Nanobody substitutions against a ribonuclease P protein

The chemical problem at this site is how to hold a surface made almost entirely of loops. It mixes methionine and proline side chains with charged groups and exposed backbone, so a binder has to cover nonpolar patches without stranding the polar atoms beside them. The target is the ribonuclease P protein component from Lentisphaerota, and the binder is a 114-residue nanobody. Every structure and binding outcome here comes from computation, and none from experiment.

Target sequence: MEHFAGSHNVSTGLDGRILKQTLTEHDKLKLKSDFMLVREKGKKQTSPFAVLLYLVPDGNQSLDSVKCGIICSRRFDRRAVRRNRARRLLWESFRLMKQRIMPCQMIFIPRREILNARMQDVAVQMEMMFFRAKILMHSQK

Starting nanobody: QVQLVETGGGLVQPGGSLRLSCTASGFTFDDYYDTWYRQAPGKQRELVAVIRKDGDNTNYTDSVRGRFTISRDNTKNMVYLQMNSLKPEDTAVYYCNVNQDKSWGQGTQVTVSS

Folding the sequences together gives this model.
Amino acid sequence: MEHFAGSHNVSTGLDGRILKQTLTEHDKLKLKSDFMLVREKGKKQTSPFAVLLYLVPDGNQSLDSVKCGIICSRRFDRRAVRRNRARRLLWESFRLMKQRIMPCQMIFIPRREILNARMQDVAVQMEMMFFRAKILMHSQK
Amino acid sequence: QVQLVETGGGLVQPGGSLRLSCTASGFTFDDYYDTWYRQAPGKQRELVAVIRKDGDNTNYTDSVRGRFTISRDNTKNMVYLQMNSLKPEDTAVYYCNVNQDKSWGQGTQVTVSS
């Protein structure tokens, strides 16, 4: 996973902020049962570059962090280089925004159009999906 | 083990206000949010409000947005839920979850009835 350090609007050399944007294993949706749950009971948002499936915690799951997974199979593209590019674009966009998302489980499924996108375009569309899903955290005042 | 004590519930008329409080006596790592949940009779528990521990960023479920305010007092390790313009559909037991250990307290009953 490439660390996206040095972005002009999200990165400083300060003690915890860059490290808090770093992706860790804690940020990842890992269990097959969790993937199945989000696919079965999650809500959906779409964009030109990806589909978002997301599940806000209920009383059966108390979740205090964002868990993100990506489903990018050979159905998306048979070439691993292309699948890895799609994953990289989604992971980098998520990394920059994860501090702004309320606790939930989510899955991105890239659409073929992402292969021709710039990272900033993917990030804009990802933010729009989070906004329509109403899972962005908002500053008071 | 974190202990969660919710207080401040009661019986109010529609349009009234209540302020809920939650205290936490323990500490857990990787615990970045404080949340309030509620459970109405016969329904699943639902998230009501969330606040980040390291700032004032918040989110709310749609049915309470603009009426409820979550806040945190870092010096006392307290989380509050100010509930204004209460409606009968806000009737529920309210639970805080201020730590990642996923333990639930006993909750505090809020009843909104004319």

Numbering runs sequentially along each chain and follows no antibody scheme. Substitutions are always in the binder. Each mutant is made from, and compared with, the best design so far, called the reference.

The first mutant combines Y33L in CDR1 with N97T in CDR3. Binder Tyr33 lies against target Asp64, Pro103 and Met137 and hydrogen-bonds to the Ile101 backbone, while binder Asn97 hydrogen-bonds to target Ser62. Predicted binding after these substitutions deteriorates sharply. The mutant has no reliable placement on the target, so its contacts cannot be read. Losing the ring and hydroxyl at position 33 is a plausible cause, but N97T may contribute.

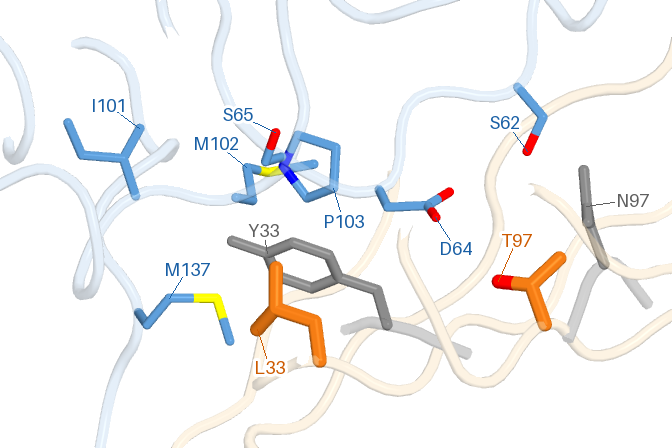
Y33L and N97T near target Ser62, Asp64, Pro103 and Met137, with old side chains gray, new ones orange and target residues blue. These views use one predicted model apiece and draw its polar contacts as dashes; only those that persist from model to model count as bonds in the text.

Next come D56K and N57L in CDR2, with Q100L in CDR3. Binder Asp56 only grazes target residues 138 to 140, Asn57 rests on target His138 and hydrogen-bonds to the Ser139 backbone, and Gln100 contacts and hydrogen-bonds to target Asp64. The combination is predicted to be about affinity-neutral, and the reference stays. Lys56 remains peripheral, Leu57 meets target Arg100, Met137 and His138, and Leu100 finds no lasting partner. Binder Tyr33 also leaves target Asp64. New nonpolar contact may be offsetting the lost hydrogen bonds.

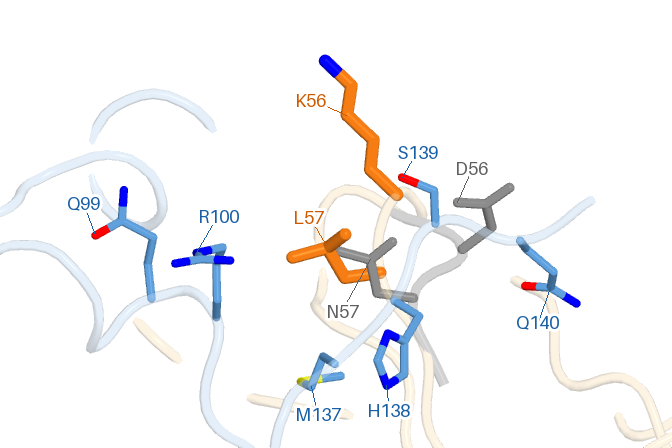
N57L and D56K beside target Arg100, Met137, His138, Ser139 and Gln140.

T58V and N59T alter neighbors in CDR2. Binder Thr58 pairs backbone to backbone with target His138 and touches Gln140. Binder Asn59 sits against target Met102 and hydrogen-bonds to the backbone of Lys134 and Leu136. According to the structural model, the pair greatly decreases binding, and no dependable complex emerges. The shorter threonine probably cannot reproduce the bonds of the asparagine amide, although the effect of Val58 is not separated out.

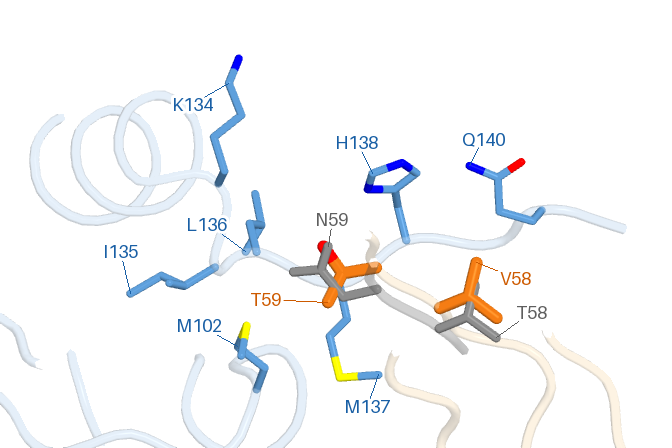
N59T and T58V near target Met102, Lys134, Leu136, His138 and Gln140.

R52K is then paired with N57L, both in CDR2. Binder Arg52 hydrogen-bonds to the backbone of target Gln99, and Asn57 has its contacts with target His138 and Ser139. This mutant is classified as affinity-enhancing in the prediction and becomes the reference. Lys52 keeps the bond to Gln99, while Leu57 lies against target Met137 and His138. Leucine is a reasonable match for methionine, but it also appears in the earlier tie, so the gain cannot be assigned to it alone.

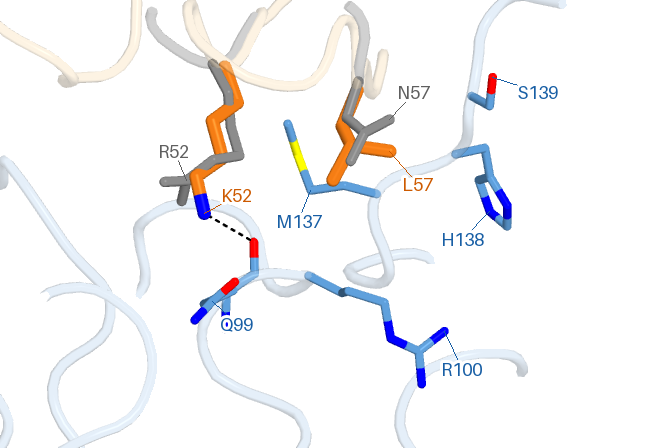
N57L and R52K with target Gln99, Met137, His138 and Ser139.

The following mutant carries D34V in CDR1 and Q100S in CDR3. Binder Asp34 has no persistent target contact, and Gln100 now touches target Asp64 and bonds through its backbone to Ser62. Against the reference, the advantage in predicted binding goes to the mutant, and both substitutions are carried forward. Val34 stays out of contact, Ser100 merely brushes target Ser62, and binder Tyr33 loses its contact with target Asp64 and its bond to Ile101. The contacts do not explain this gain.

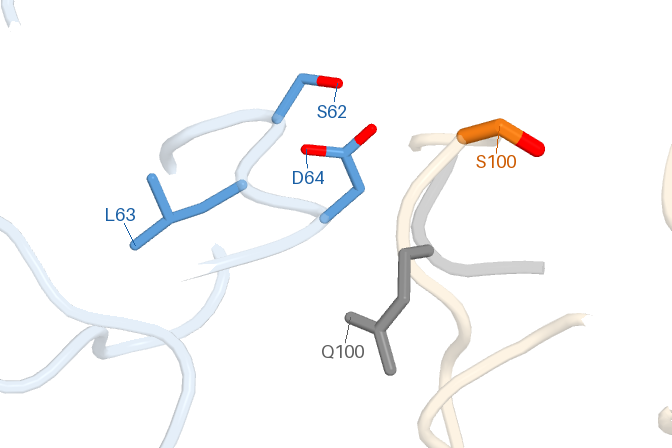
Q100S beside target Ser62, Leu63 and Asp64.

Y33K, L57K and N99F change all three CDRs. Binder Tyr33 covers target Pro103 and Met137, Leu57 adjoins target Met137 and His138, and Asn99 lies against target Leu63 and Asp64. Grafting these onto the reference is expected to loosen its grip severely. The model cannot place the mutant with confidence. Two new charges beside Met137 could be costly, as could the bulk of phenylalanine, and the three effects cannot be separated.

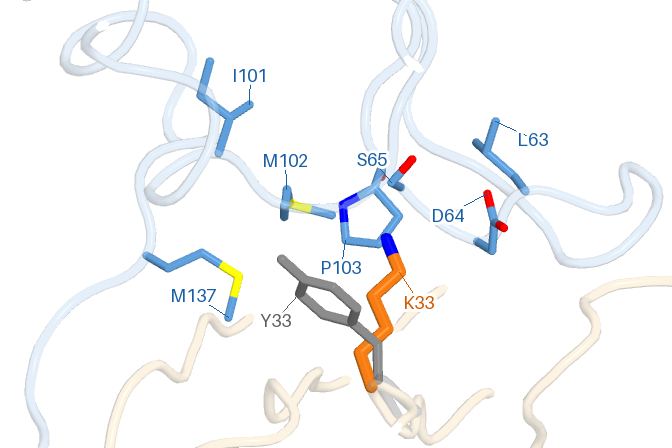
Y33K, laid onto the earlier design's pose, near target Asp64, Ile101, Pro103 and Met137.

G55S and T58A in CDR2 come with N99G in CDR3. Binder Gly55 makes no regular target contact. Thr58 has its backbone bond to target His138 and touches and hydrogen-bonds to Gln140, and Asn99 meets target Leu63 and Asp64. Modelled binding after these substitutions improves, giving a new reference. Ser55 remains out of contact. Ala58 keeps the His138 bond and the Gln140 contact, so the threonine hydroxyl looks dispensable. Gly99 forms a backbone-to-backbone hydrogen bond with target Leu63, perhaps because glycine lets the chains approach closely. Binder Leu57 gains contact with target Ser139 and Tyr60 with Gln140, while Lys52 loses its bond to the Gln99 backbone. The credit belongs to the set.

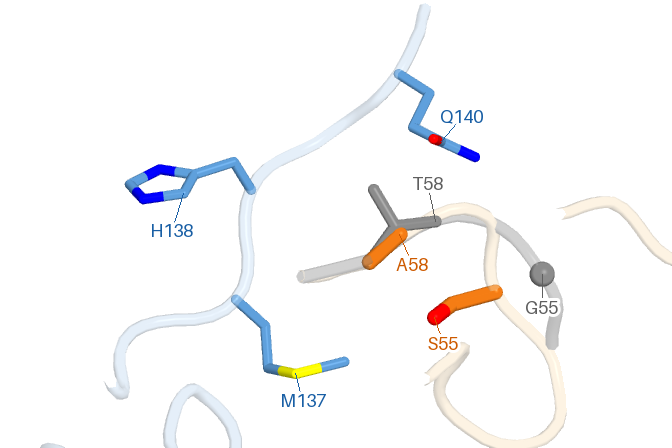
T58A and G55S with target Met137, His138 and Gln140.

N59L in CDR2 is combined with K102F in CDR3. Binder Asn59 still touches target Met102 and bonds to the Lys134 and Leu136 backbone, and binder Lys102 rests against target Ser62. The pair is predicted to be strongly affinity-reducing, with no trustworthy binding geometry. Leucine is close to asparagine in size but its side chain cannot hydrogen-bond. Together with the N59T mutant, this points to a need for the amide, though neither mutant changes it alone.

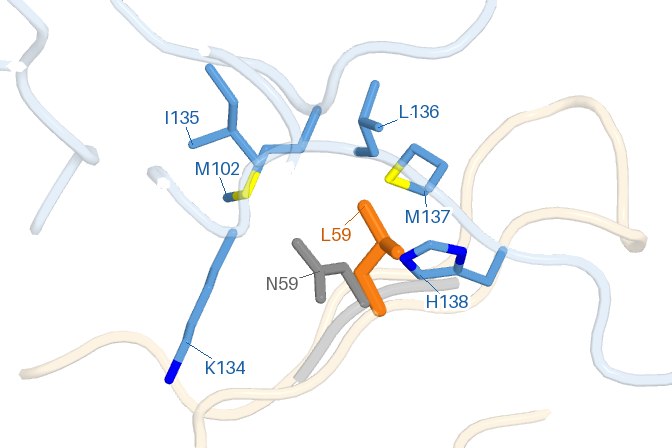
N59L, laid onto the earlier design's pose, near target Met102, Lys134 and Leu136.

Y33V and K102V replace the binder tyrosine over target Pro103 and Met137 and the lysine beside target Ser62. In the structural model, they decrease binding. Val33 reaches only Pro103, Val102 has no stable contact, and binder Gly99 loses its bond to target Leu63. Binder Lys52 picks up target Met137 and the Gln99 backbone, and Asp56 meets target Lys141, apparently without making up the loss. Valine seems too small to span the tyrosine's patch.

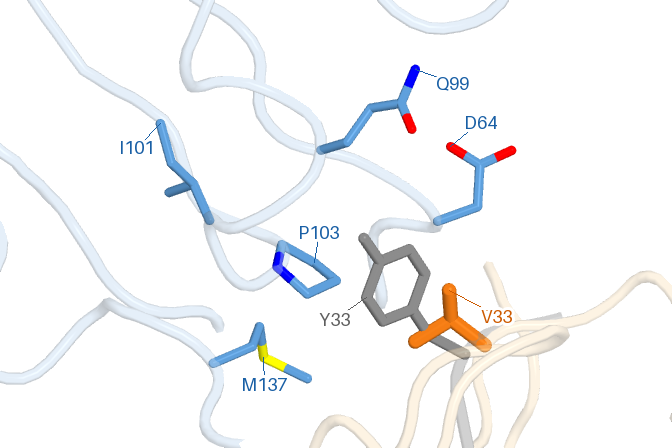
Y33V with target Asp64, Pro103 and Met137.

Another mutant joins Y33S, K52M and K102R. In the reference, binder Tyr33 contacts target Pro103 and Met137, Lys52 touches and hydrogen-bonds to target Gln99, and Lys102 contacts target Ser62. The computed classification is affinity-reducing. Ser33 just skims target Asp64, Met52 lies against Met137 instead of Gln99, and Arg102 has no settled partner. Binder Val50 gains target Pro103 and Asn97 bonds to target Ser62, but the bond from Gly99 to target Leu63 disappears. The missing ring is again a likely contributor.

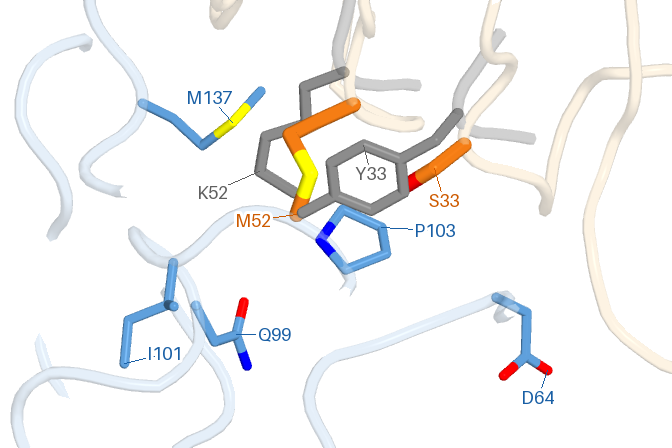
K52M and Y33S near target Asp64, Gln99, Pro103 and Met137.

Y33E is tried with D56Y. Binder Tyr33 has the same proline and methionine partners, and Asp56 now pairs backbone to backbone with target Gln140. In predicted binding, the reference holds a large advantage. Tyr56 retains the backbone bond, but Glu33 makes only glancing contact with target Asp64 and Pro103. Binder Lys52 gains target Met137 and loses its Gln99 bond, and Gly99 loses its bond to target Leu63. A carboxylate probably suits neither the nonpolar patch nor the nearby Asp64.

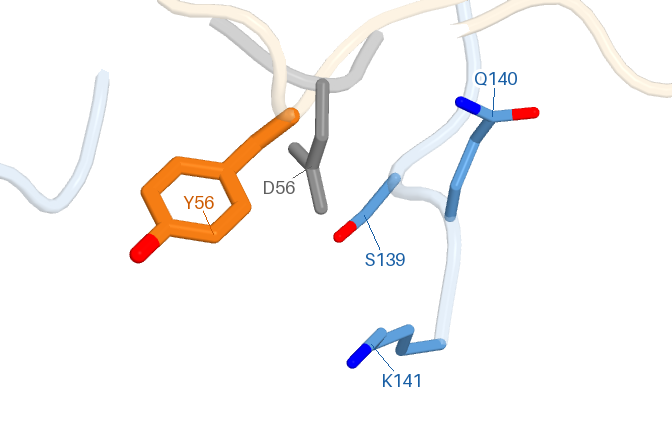
D56Y, from the mutant with Y33E, beside target Ser139, Gln140 and Lys141.

Y33V with D56Y replaces the same two residues, the ring over target Pro103 and Met137 and the aspartate paired with target Gln140. Adding these to the reference loosens its modelled grip. Val33 hardly reaches target Asp64 and Pro103, while Tyr56 keeps the backbone bond and adds contact with target Lys141. Binder Lys52 again trades its Gln99 bond for Met137. This mutant differs from the preceding one only at position 33 and loses less, so glutamate is predicted to be worse there than valine.

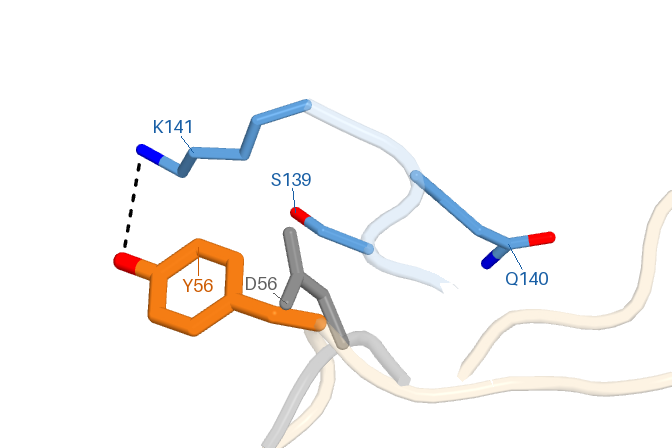
D56Y, from the mutant with Y33V, beside target Ser139, Gln140 and Lys141.

Y33W and L57R replace two binder residues that share target Met137, with Tyr33 also on Pro103 and Leu57 also on His138 and Ser139. Predicted binding remains comparable, and the reference is kept. Trp33 spreads over target Ile101, Met102, Pro103 and Met137, whereas Arg57 keeps only His138 and Ser139. Among smaller shifts, binder Lys52 bonds to the backbone of target Gln99, and Gly99 loses its bond to target Leu63. A large aromatic ring appears to be tolerated, and its wider coverage may balance those losses.

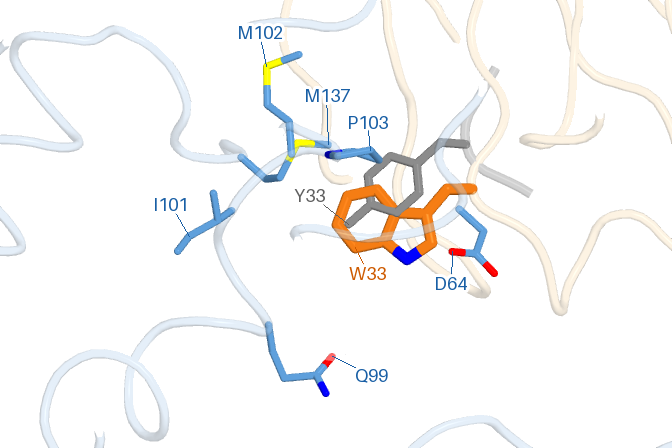
Y33W with target Ile101, Met102, Pro103 and Met137.

Y33N and G99R replace the tyrosine on target Pro103 and Met137 and the glycine bonded to the target Leu63 backbone. This is an affinity-reducing change in the model. Asn33 hydrogen-bonds to the backbone of target Asp64 but leaves the nonpolar patch, and Arg99 only skirts target Ser62, Leu63 and Asp64, forming no salt bridge. Binder Val50 and Lys52 pick up target Pro103 and Met137, respectively, while Tyr60 loses contact with target Gln140. The new bond probably does not repay the loss of the ring and the backbone pairing.

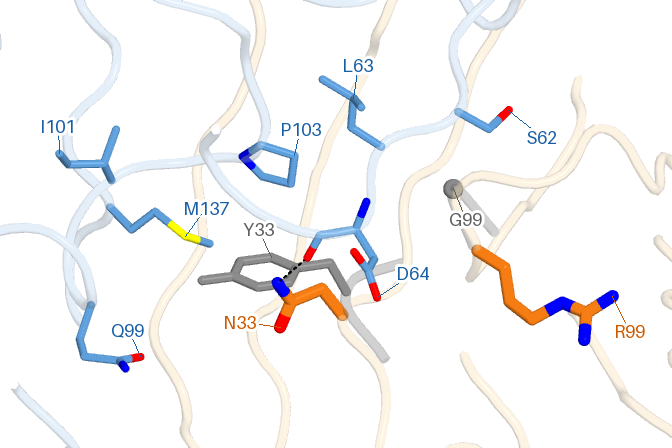
Y33N and G99R near target Ser62, Leu63, Asp64, Pro103 and Met137.

S100D and D101K are adjacent in CDR3. Binder Ser100 lightly touches target Ser62, and Asp101 has no consistent contact. According to the structural model, the pair increases binding, and it is carried forward. Asp100 is as marginal as the serine, but Lys101 lies along target Asn60 and Gln61 and bonds through its backbone to Ser62. In the framework, binder Arg45 now contacts and hydrogen-bonds to target Gly59, and Leu47 reaches target Pro57. The long lysine may help seat this loop against the framework, though the two substitutions are not tested apart.

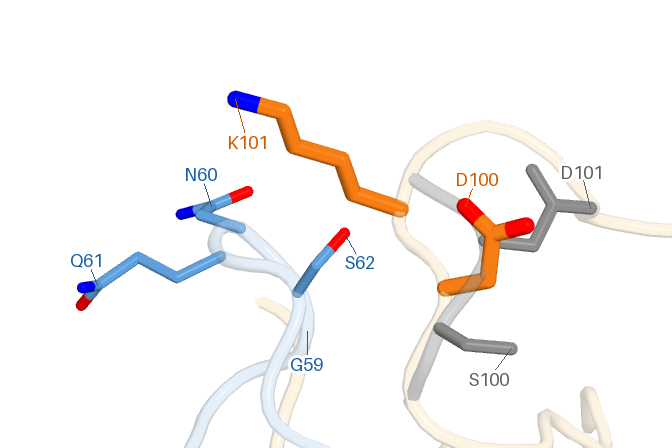
D101K and S100D beside target Gly59, Asn60, Gln61 and Ser62.

This mutant is the best design overall, with a confidently modelled interface and predicted binding far better than the start. It carries D34V, R52K, G55S, N57L, T58A, N99G, Q100D and D101K.

Final nanobody: QVQLVETGGGLVQPGGSLRLSCTASGFTFDDYYVTWYRQAPGKQRELVAVIKKDSDLANYTDSVRGRFTISRDNTKNMVYLQMNSLKPEDTAVYYCNVGDKKSWGQGTQVTVSS

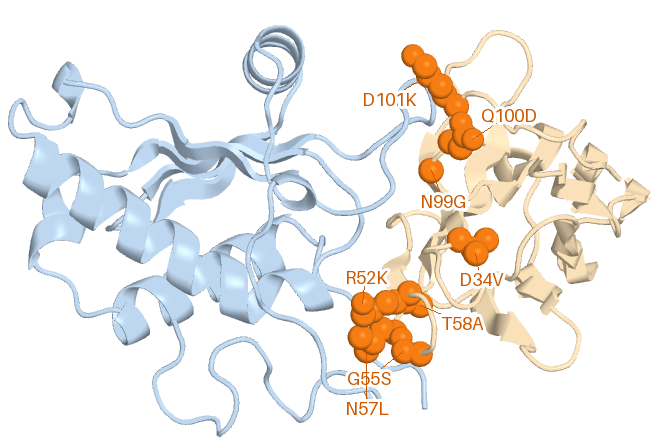
The whole final complex, with the target pale blue, the binder pale orange and side chains that differ from the start as orange spheres.

For this target, the predictions favor nonpolar cover over Met102, Pro103 and Met137, supplied by a large aromatic residue at binder position 33 with Leu47, Val50 and Leu57 around it. Along the target's C-terminal stretch, they favor hydrogen bonds to the backbone: from the amide of binder Asn59 to Lys134 and Leu136, and from the binder main chain at positions 58 and 56 to His138 and Gln140. Alanine suffices at 58. The best design also keeps binder Lys52 bonded to target Gln99, Tyr60 on target Gln140, and Asp62 in a salt bridge with target Lys134. At the target loop from Pro57 to Leu63, the favored arrangement is binder Gly99 and Lys101, backed by framework Tyr37, Arg45 and Trp104.

The predictions argue against small, aliphatic or charged residues at binder position 33, notably glutamate, against replacing Asn59, and more tentatively against bulk at position 99 or replacing Lys102. Because every mutant carries several substitutions, most of these preferences are inferences from combinations.